# Antibody Fv mutations against glutaredoxin 2

The target was glutaredoxin 2 from Gammaproteobacteria.

Target sequence: MKPAVTLYHRDGCHLCERMLHELCSLRDELGFEIREVDIDEDPALRQRFHAKIPVLAVGEEILCCHFLDERGLRLELAGD

Starting Fv, numbered sequentially along each chain: VH: QVQLVQSGAEVKKPGASVKVSCKGSGYTFTDHNIHWVRQAPGQRLEWIGEIDPHYGDAYYNQKFKGRVTLTVDISASTAYMELSSLRSEDTAVYYCARRSFPDKREPGLDVWGQGTLVTVSS VL: DVVMTQSPLSLPVTPGEPASISCRSSQSLVLPNGNNDLNWYLQKPGQSPQLLIYGASNRASGVPDRFSGSGSGTDFTLKISRVEAEDVGVYYCMQDFEEPYTFGQGTKVEIK

In silico complex, binder last:
Amino acid sequence: MKPAVTLYHRDGCHLCERMLHELCSLRDELGFEIREVDIDEDPALRQRFHAKIPVLAVGEEILCCHFLDERGLRLELAGD
Amino acid sequence: QVQLVQSGAEVKKPGASVKVSCKGSGYTFTDHNIHWVRQAPGQRLEWIGEIDPHYGDAYYNQKFKGRVTLTVDISASTAYMELSSLRSEDTAVYYCARRSFPDKREPGLDVWGQGTLVTVSS
Amino acid sequence: DVVMTQSPLSLPVTPGEPASISCRSSQSLVLPNGNNDLNWYLQKPGQSPQLLIYGASNRASGVPDRFSGSGSGTDFTLKISRVEAEDVGVYYCMQDFEEPYTFGQGTKVEIK
Repeated sequence: MKPAVTLYHRDGCHLCERMLHELCSLRDELGFEIREVDIDEDPALRQRFHAKIPVLAVGEEILCCHFLDERGLRLELAGD
Repeated sequence: QVQLVQSGAEVKKPGASVKVSCKGSGYTFTDHNIHWVRQAPGQRLEWIGEIDPHYGDAYYNQKFKGRVTLTVDISASTAYMELSSLRSEDTAVYYCARRSFPDKREPGLDVWGQGTLVTVSS
Repeated sequence: DVVMTQSPLSLPVTPGEPASISCRSSQSLVLPNGNNDLNWYLQKPGQSPQLLIYGASNRASGVPDRFSGSGSGTDFTLKISRVEAEDVGVYYCMQDFEEPYTFGQGTKVEIK
């Protein structure tokens, strides 16, 4: 079972598109699934994240916002 | 050349409403949120809320929720703040301010309007 | 709400001398990316506020390098290395980490 990373995003978000692209380029190497969550589909998510997107979580923990923390992602997925 | 120009001073009676305008120029209006901040005489700055002209959503300080409405007219590059059920303690200078979004290199409120004095008196 | 506390509230200075203003938040302002959502503004007499420092330590465009910000988490400092007459006014810290965004009480800097 592959670990999942969750990308909180919204349409028209430039940084969100960039982070998704970076995640796609790492997906096969690191062996994770990308779960995209559009914050506009849930008013609670929009309230929480509108000023911080893109937000990347691994499991229930937020790893980074705005820009990908690739080193942090690699460490988190290594399970150490 | 980035500029925010606000509508002129207003004198209102308690219970009335006021609508302050904030026209942006010199930049792409939809790229930046507009925040509203007020300052009562001798008091600290107080955040009222913000509106995203791109998505059209607004976020409010809960203290003002129910009395304040933020809107935009994209074709006029203008944001509006309407405050209803005015009280004497709403007497303040009301500012609009632009936030850099989505660019976080300058995430503060980097351009401010000149302020609009709203006086509420009986 | 995040409470922002400034000290001192009044700061008389002699031109050419340094000034230092403290700002403390009731909770950490550190984002997951390591940045602090803490900004500094100057409101000169009769004017709108103007941005001096964003992200705790970054000077806004056009701000002289005599202004510097430092700190992380809950404890932040604005320093003016050599105060000039044009620096008088009220300095505010502001957090934009958690809604509602909040300002400190202000520090009035004036020439003694």

All structures and binding outcomes here were predicted by computation, not measured.

## Trial 1: VL D to F at position 37

VL D37, in CDR-L1, only grazed target K52. With phenylalanine the modelled interface improved, and this became the reference. The ring merely brushed target K52 and C65, but VL N33 now packed against target C64 and D69, so the benefit may have come from reseating the loop.

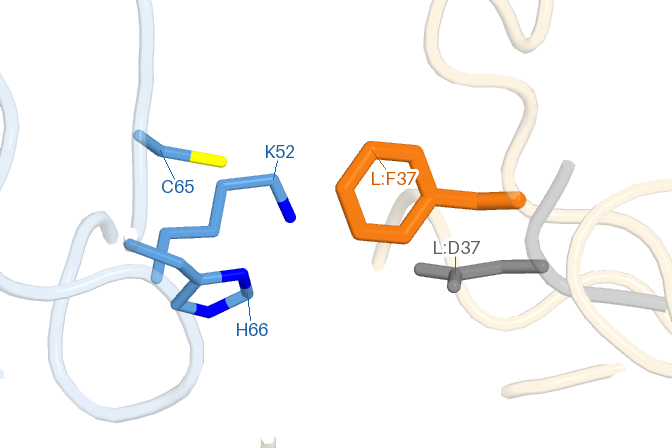
VL D to F at position 37 with target K52, C65 and H66, showing the old side chain in gray, the new in orange and the target in blue. Only one of the repeated predictions is pictured each time, with dashes for its possible hydrogen bonds; the text follows the consensus of the predictions, so the two can differ.

## Trial 2: VH D to N at position 57

VH D57, in CDR-H2, formed a salt bridge with target R10. The amide was far inferior by the score. No reliable pose emerged, but since asparagine is similar in size, the lost charge was the likely cause.

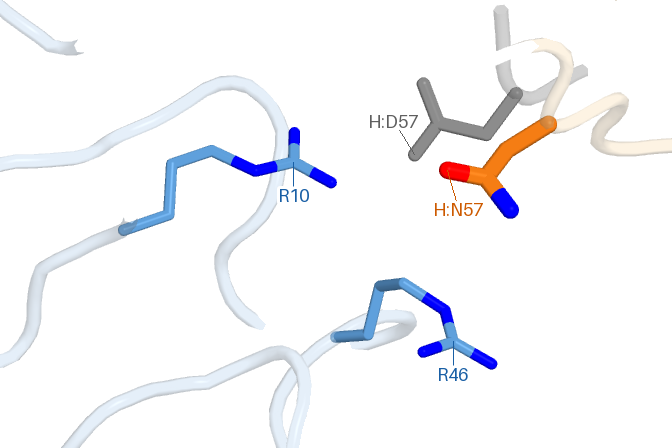
VH D to N at position 57, with target R10 and R46.

## Trial 3: VL L to I at position 31

VL L31 rested against target C65. Its isomer gave a poorer predicted binder. Isoleucine contacted target C64 instead, and VL P32 reached target E61. Branching nearer the backbone may have shifted CDR-L1 unfavorably.

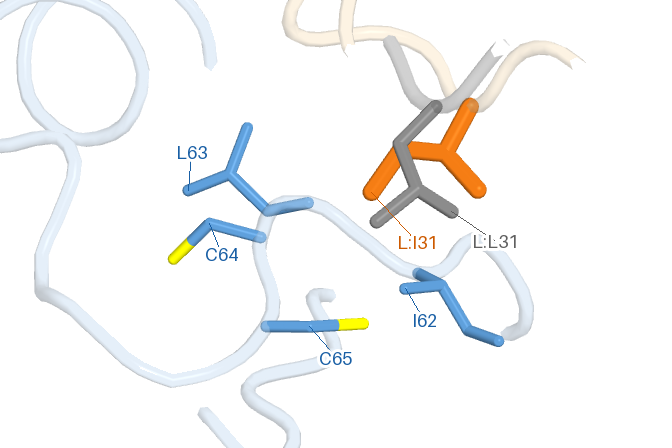
VL L to I at position 31, with target I62 through C65.

## Trial 4: VL L to M at position 31

Methionine replaced the same leucine beside target C65. It was predicted to be tolerated, without gain, so leucine stayed. It kept the C65 contact and added target I62, suggesting that a flexible hydrophobic chain could do leucine's job.

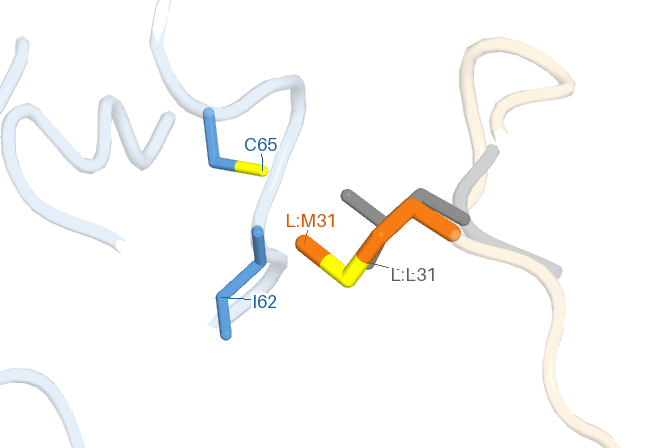
VL L to M at position 31, with target I62 and C65.

## Trial 5: VH Y to F at position 55

VH Y55 lay against target R10 and hydrogen-bonded to the backbone of target D11 and C13. Removing its hydroxyl was predicted to be damaging. Phenylalanine packed along target R10, D11 and G12, which apparently did not repay the lost bonds.

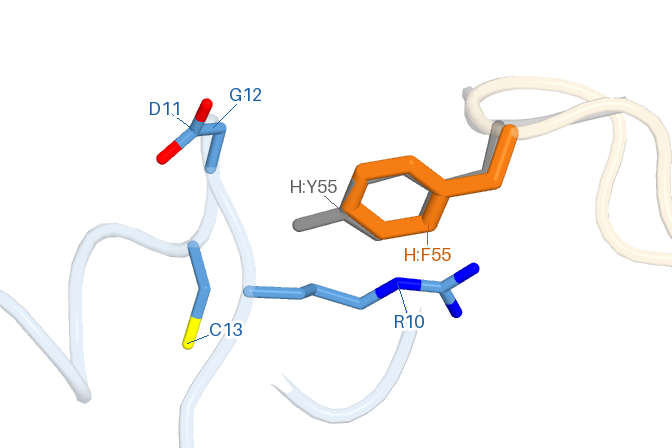
VH Y to F at position 55, with target R10 through C13.

## Trial 6: VH Y to N at position 59

VH Y59 spanned target R46, Q47 and H50. Asparagine made a much poorer predicted binder. The complex could not be placed with confidence; presumably a small amide could not replace the ring's broad surface.

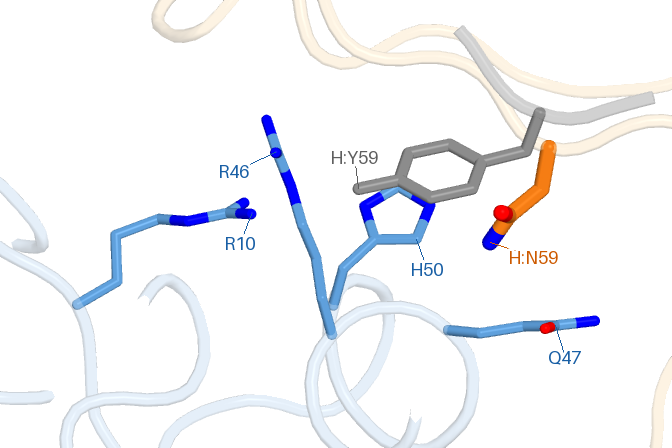
VH Y to N at position 59, with target R46, Q47 and H50.

## Trial 7: VH E to S at position 50

VH E50 leaned on target H50. Serine came out about level by the score and was not kept. It made no lasting target contact, implying that the glutamate's packing contributed little.

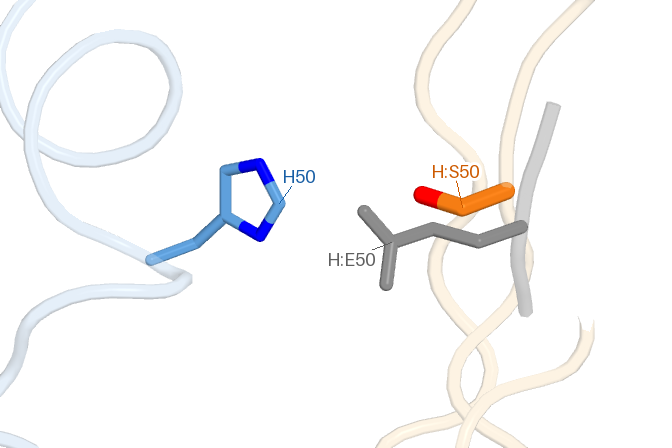
VH E to S at position 50, with target H50.

## Trial 8: VL D to N at position 96

VL D96, in CDR-L3, had marginal contact with target K52. The mutation was predicted to be advantageous and entered the reference. That contact stayed marginal, but VH R99 gained a hydrogen bond to the target A51 backbone, and VH E106 one to target H66. Removing the charge may have helped indirectly, through CDR-H3.

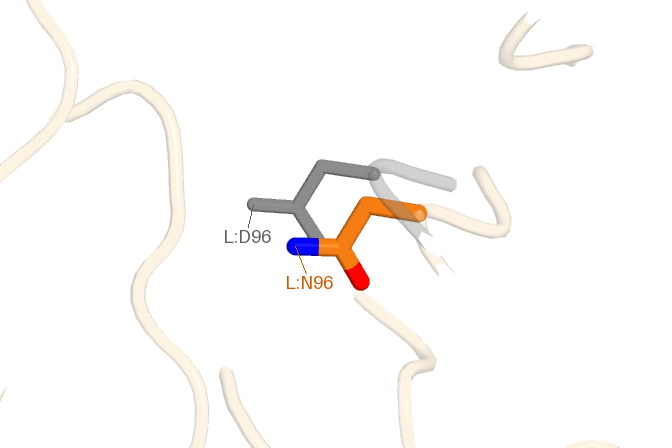
VL D to N at position 96, with no target residue near enough to draw.

## Trial 9: VH Y to F at position 55, VL P to S at position 32, VL F to L at position 97

VH Y55 held target R10, D11 and C13, VL P32 touched target I62, and the VL F97 backbone hydrogen-bonded to target K52. The combination was superior by the score, and all three mutations were carried forward.

VH F55 packed without hydrogen bonds, and VL L97 kept the backbone bond. VL S32 paired backbone to backbone with target I62, while VL L31 and N33 engaged target L63. Unlike proline, serine has a backbone NH to offer a strand. That could have outweighed losing the tyrosine hydroxyl, which had hurt alone, though neither VL mutation was isolated.

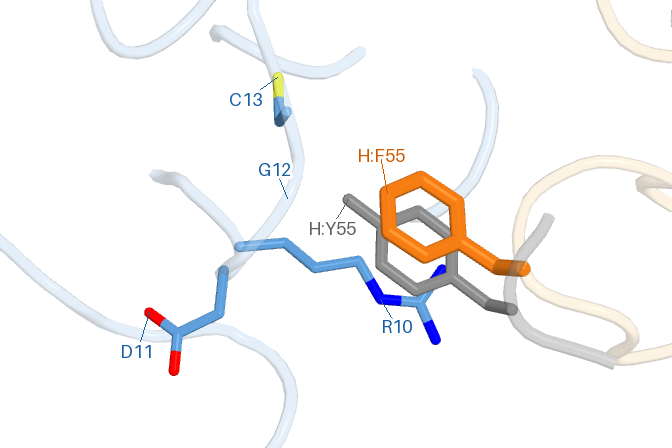
VH Y to F at position 55, with target R10 through C13.

## Trial 10: VL N to Q at position 96

In the updated reference, the VL N96 backbone hydrogen-bonded to target K52. The modelled interface deteriorated with glutamine. That bond disappeared, as did the one from VH E106 to target H66, and VH K104 approached the similarly charged target R18. The longer side chain probably disturbed CDR-H3.

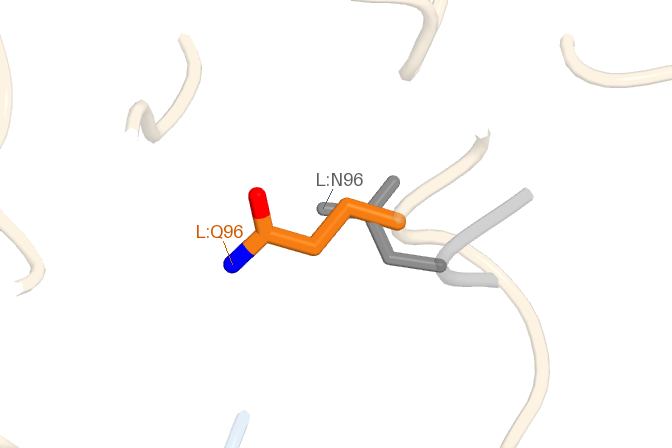
VL N to Q at position 96, with no target residue in drawing range.

## Trial 11: VH Y to L at position 59, VH E to Q at position 106, VL L to I at position 31

VH Y59 covered target R46, Q47 and H50, VH E106 bonded to target H66, and VL L31 lay along target I62 through C64. Together the mutations were predicted to be severely damaging. VH L59 retained only target H50, VL I31 only target C64, and VH Q106 no stable contact. Losses at several sites probably added up, in unknown shares.

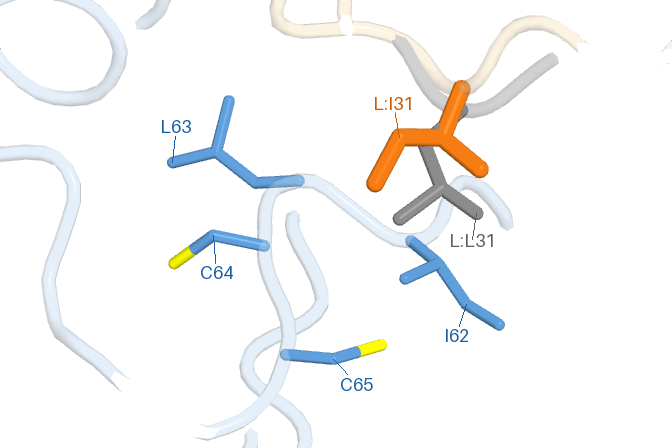
VL L to I at position 31, with target I62 through C65.

## Trial 12: VL S to L at position 32

VL S32 hydrogen-bonded to the target I62 backbone through both its backbone and its hydroxyl. Leucine gave a better predicted binder and became the reference. It preserved the backbone pairing and packed against target E61, I62, L63 and E76, while VL N33 extended the pairing to target L63. The added packing and pairing seemed worth more than the hydroxyl.

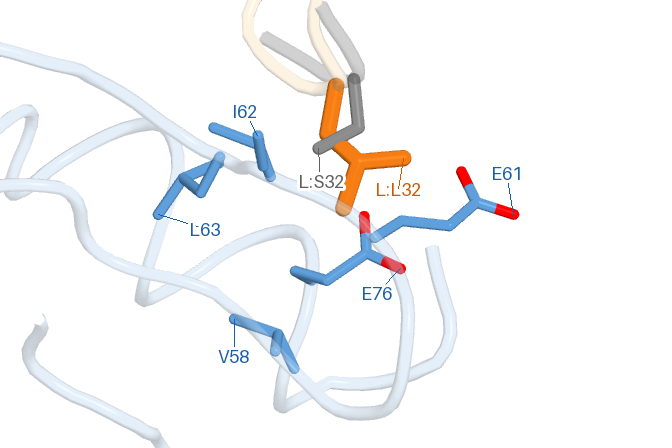
VL S to L at position 32, with target V58, E61, I62, L63 and E76.

## Trial 13: VL N to R at position 33

VL N33 hydrogen-bonded to target D69 and the target L63 backbone, packing against both residues. With arginine, the modelled interface deteriorated sharply. It found no stable partner despite the nearby acid, and VL L31 lost target L63 and C64. Arginine was probably too long for this polar fit.

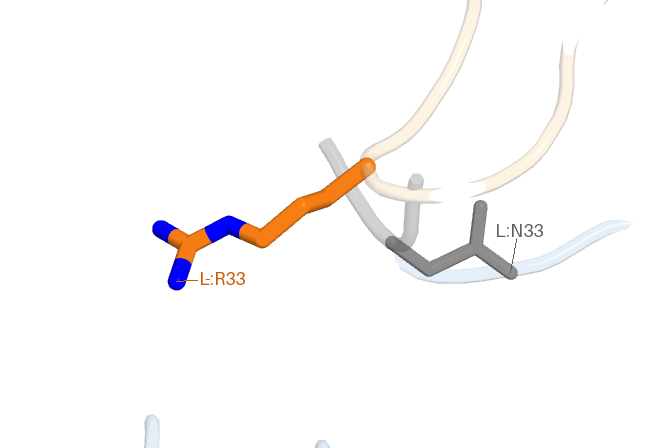
VL N to R at position 33, with the old binder overlaid on the new pose and no target residue near enough to draw.

## Trial 14: VL L to Y at position 97

VL L97 bonded to target K52 through its backbone. Tyrosine left predicted binding essentially unchanged, and leucine stayed. The bond persisted, although VL Y101 lost its own to K52. A backbone contact would explain this tolerance of different side chains.

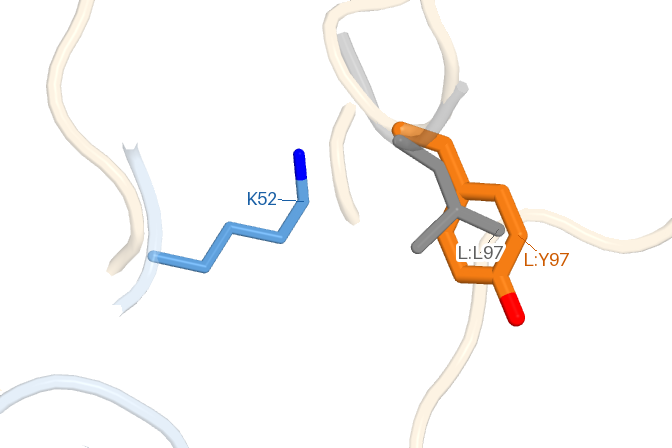
VL L to Y at position 97, with target K52.

## Trial 15: VL N to Y at position 33

Tyrosine replaced the asparagine that gripped target L63 and D69. The variant was greatly inferior by the score. The ring reached target L63, G72, L75 and E76 and hydrogen-bonded to E76, but the original bonds vanished. As with arginine, bulk apparently broke the strand pairing.

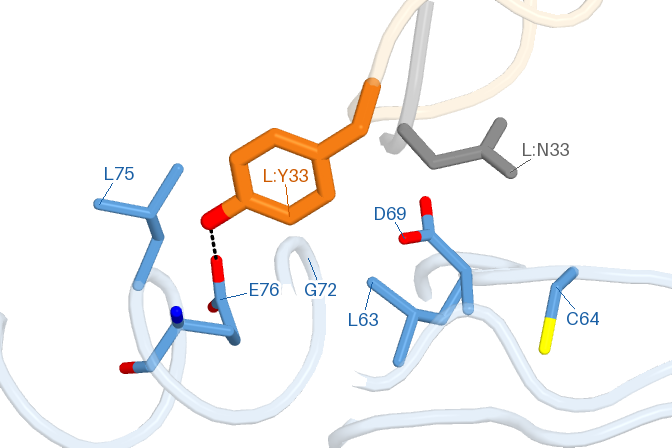
VL N to Y at position 33, with target L63, D69, G72, L75 and E76.

## Trial 16: VH E to Y at position 50, VH R to V at position 99, VL Y to F at position 101

VH E50 touched target H50, VH R99 bonded to the target A51 backbone, and VL Y101 to target K52. This set produced a far poorer predicted binder. VH Y50 hydrogen-bonded to target H50 and A51, but VH V99 and VL F101 lost their predecessors' bonds, and VH E106 released target H66. Those losses probably dominated, though no single mutation could be blamed.

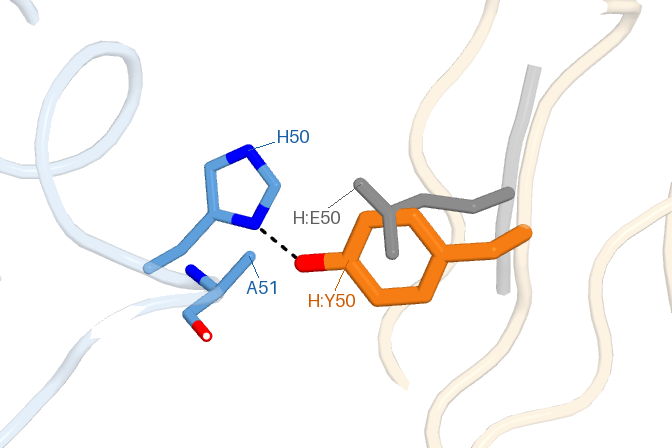
VH E to Y at position 50, with target H50 and A51.

## Trial 17: VH N to S at position 33, VH P to L at position 107, VL Y to E at position 101

VH N33 skimmed target A51, VH P107 skimmed target H66, and VL Y101 bonded to target K52. The trio was inferior by the score. VH L107 packed against H66, but VH E106 lost its bond there, and neither VH S33 nor VL E101 held the target. The lost hydrogen bonds may have outweighed the new packing.

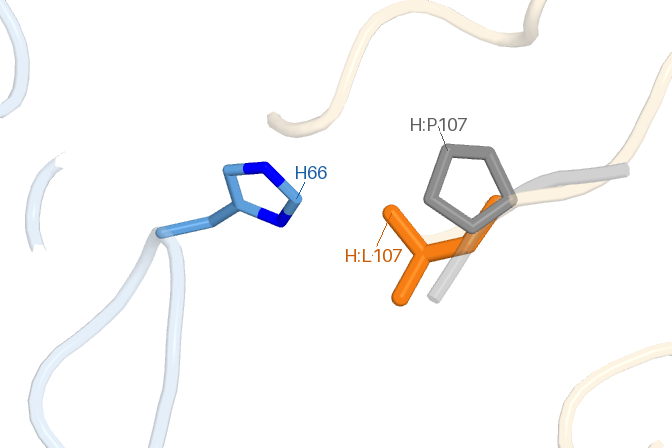
VH P to L at position 107, with target H66.

## The resulting design and what the predictions favored

The best design came from trial 12 and was far superior to the start by the score, with a confidently modelled interface. It carried VH F55 and VL L32, F37, N96 and L97.

Its sequence: VH: QVQLVQSGAEVKKPGASVKVSCKGSGYTFTDHNIHWVRQAPGQRLEWIGEIDPHFGDAYYNQKFKGRVTLTVDISASTAYMELSSLRSEDTAVYYCARRSFPDKREPGLDVWGQGTLVTVSS VL: DVVMTQSPLSLPVTPGEPASISCRSSQSLVLLNGNNFLNWYLQKPGQSPQLLIYGASNRASGVPDRFSGSGSGTDFTLKISRVEAEDVGVYYCMQNLEEPYTFGQGTKVEIK

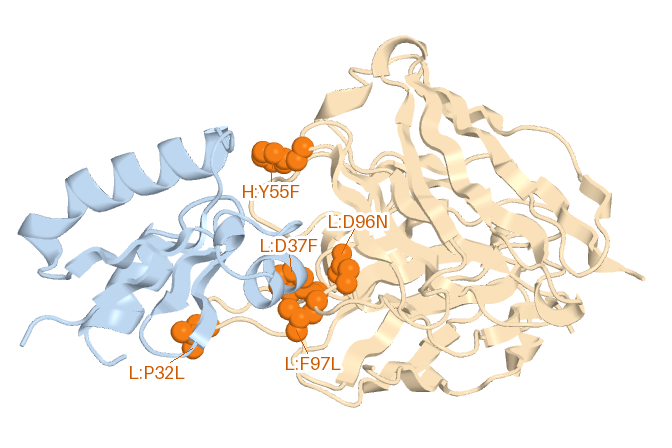
The whole complex, with the target pale blue, the binder pale orange and side chains differing from the start as orange spheres.

Along the target strand around I62 and L63, the predictions favored backbone pairing with CDR-L1: leucine or methionine at VL 31, leucine's hydrophobic bulk at VL 32, and a compact asparagine at VL 33. In CDR-H2 they favored an acid at VH 57 facing target R10, and tyrosine's ring at VH 59 across target R46, Q47 and H50.

Near target K52, phenylalanine at VL 37 and asparagine at VL 96 were preferred to aspartate, despite the lysine's positive charge. VH 50 and VL 97 accepted substitutions. The hydrogen bonds of VH R99, VH E106 and VL Y101 looked worth keeping, although those residues were changed only in combinations.

The predictions disfavored bulky residues at VL 33, isoleucine at VL 31, glutamine at VL 96, and asparagine at VH 57 or 59. Tyrosine also beat phenylalanine at VH 55 in the only direct comparison, so F55's presence in the best design was no evidence that it helped.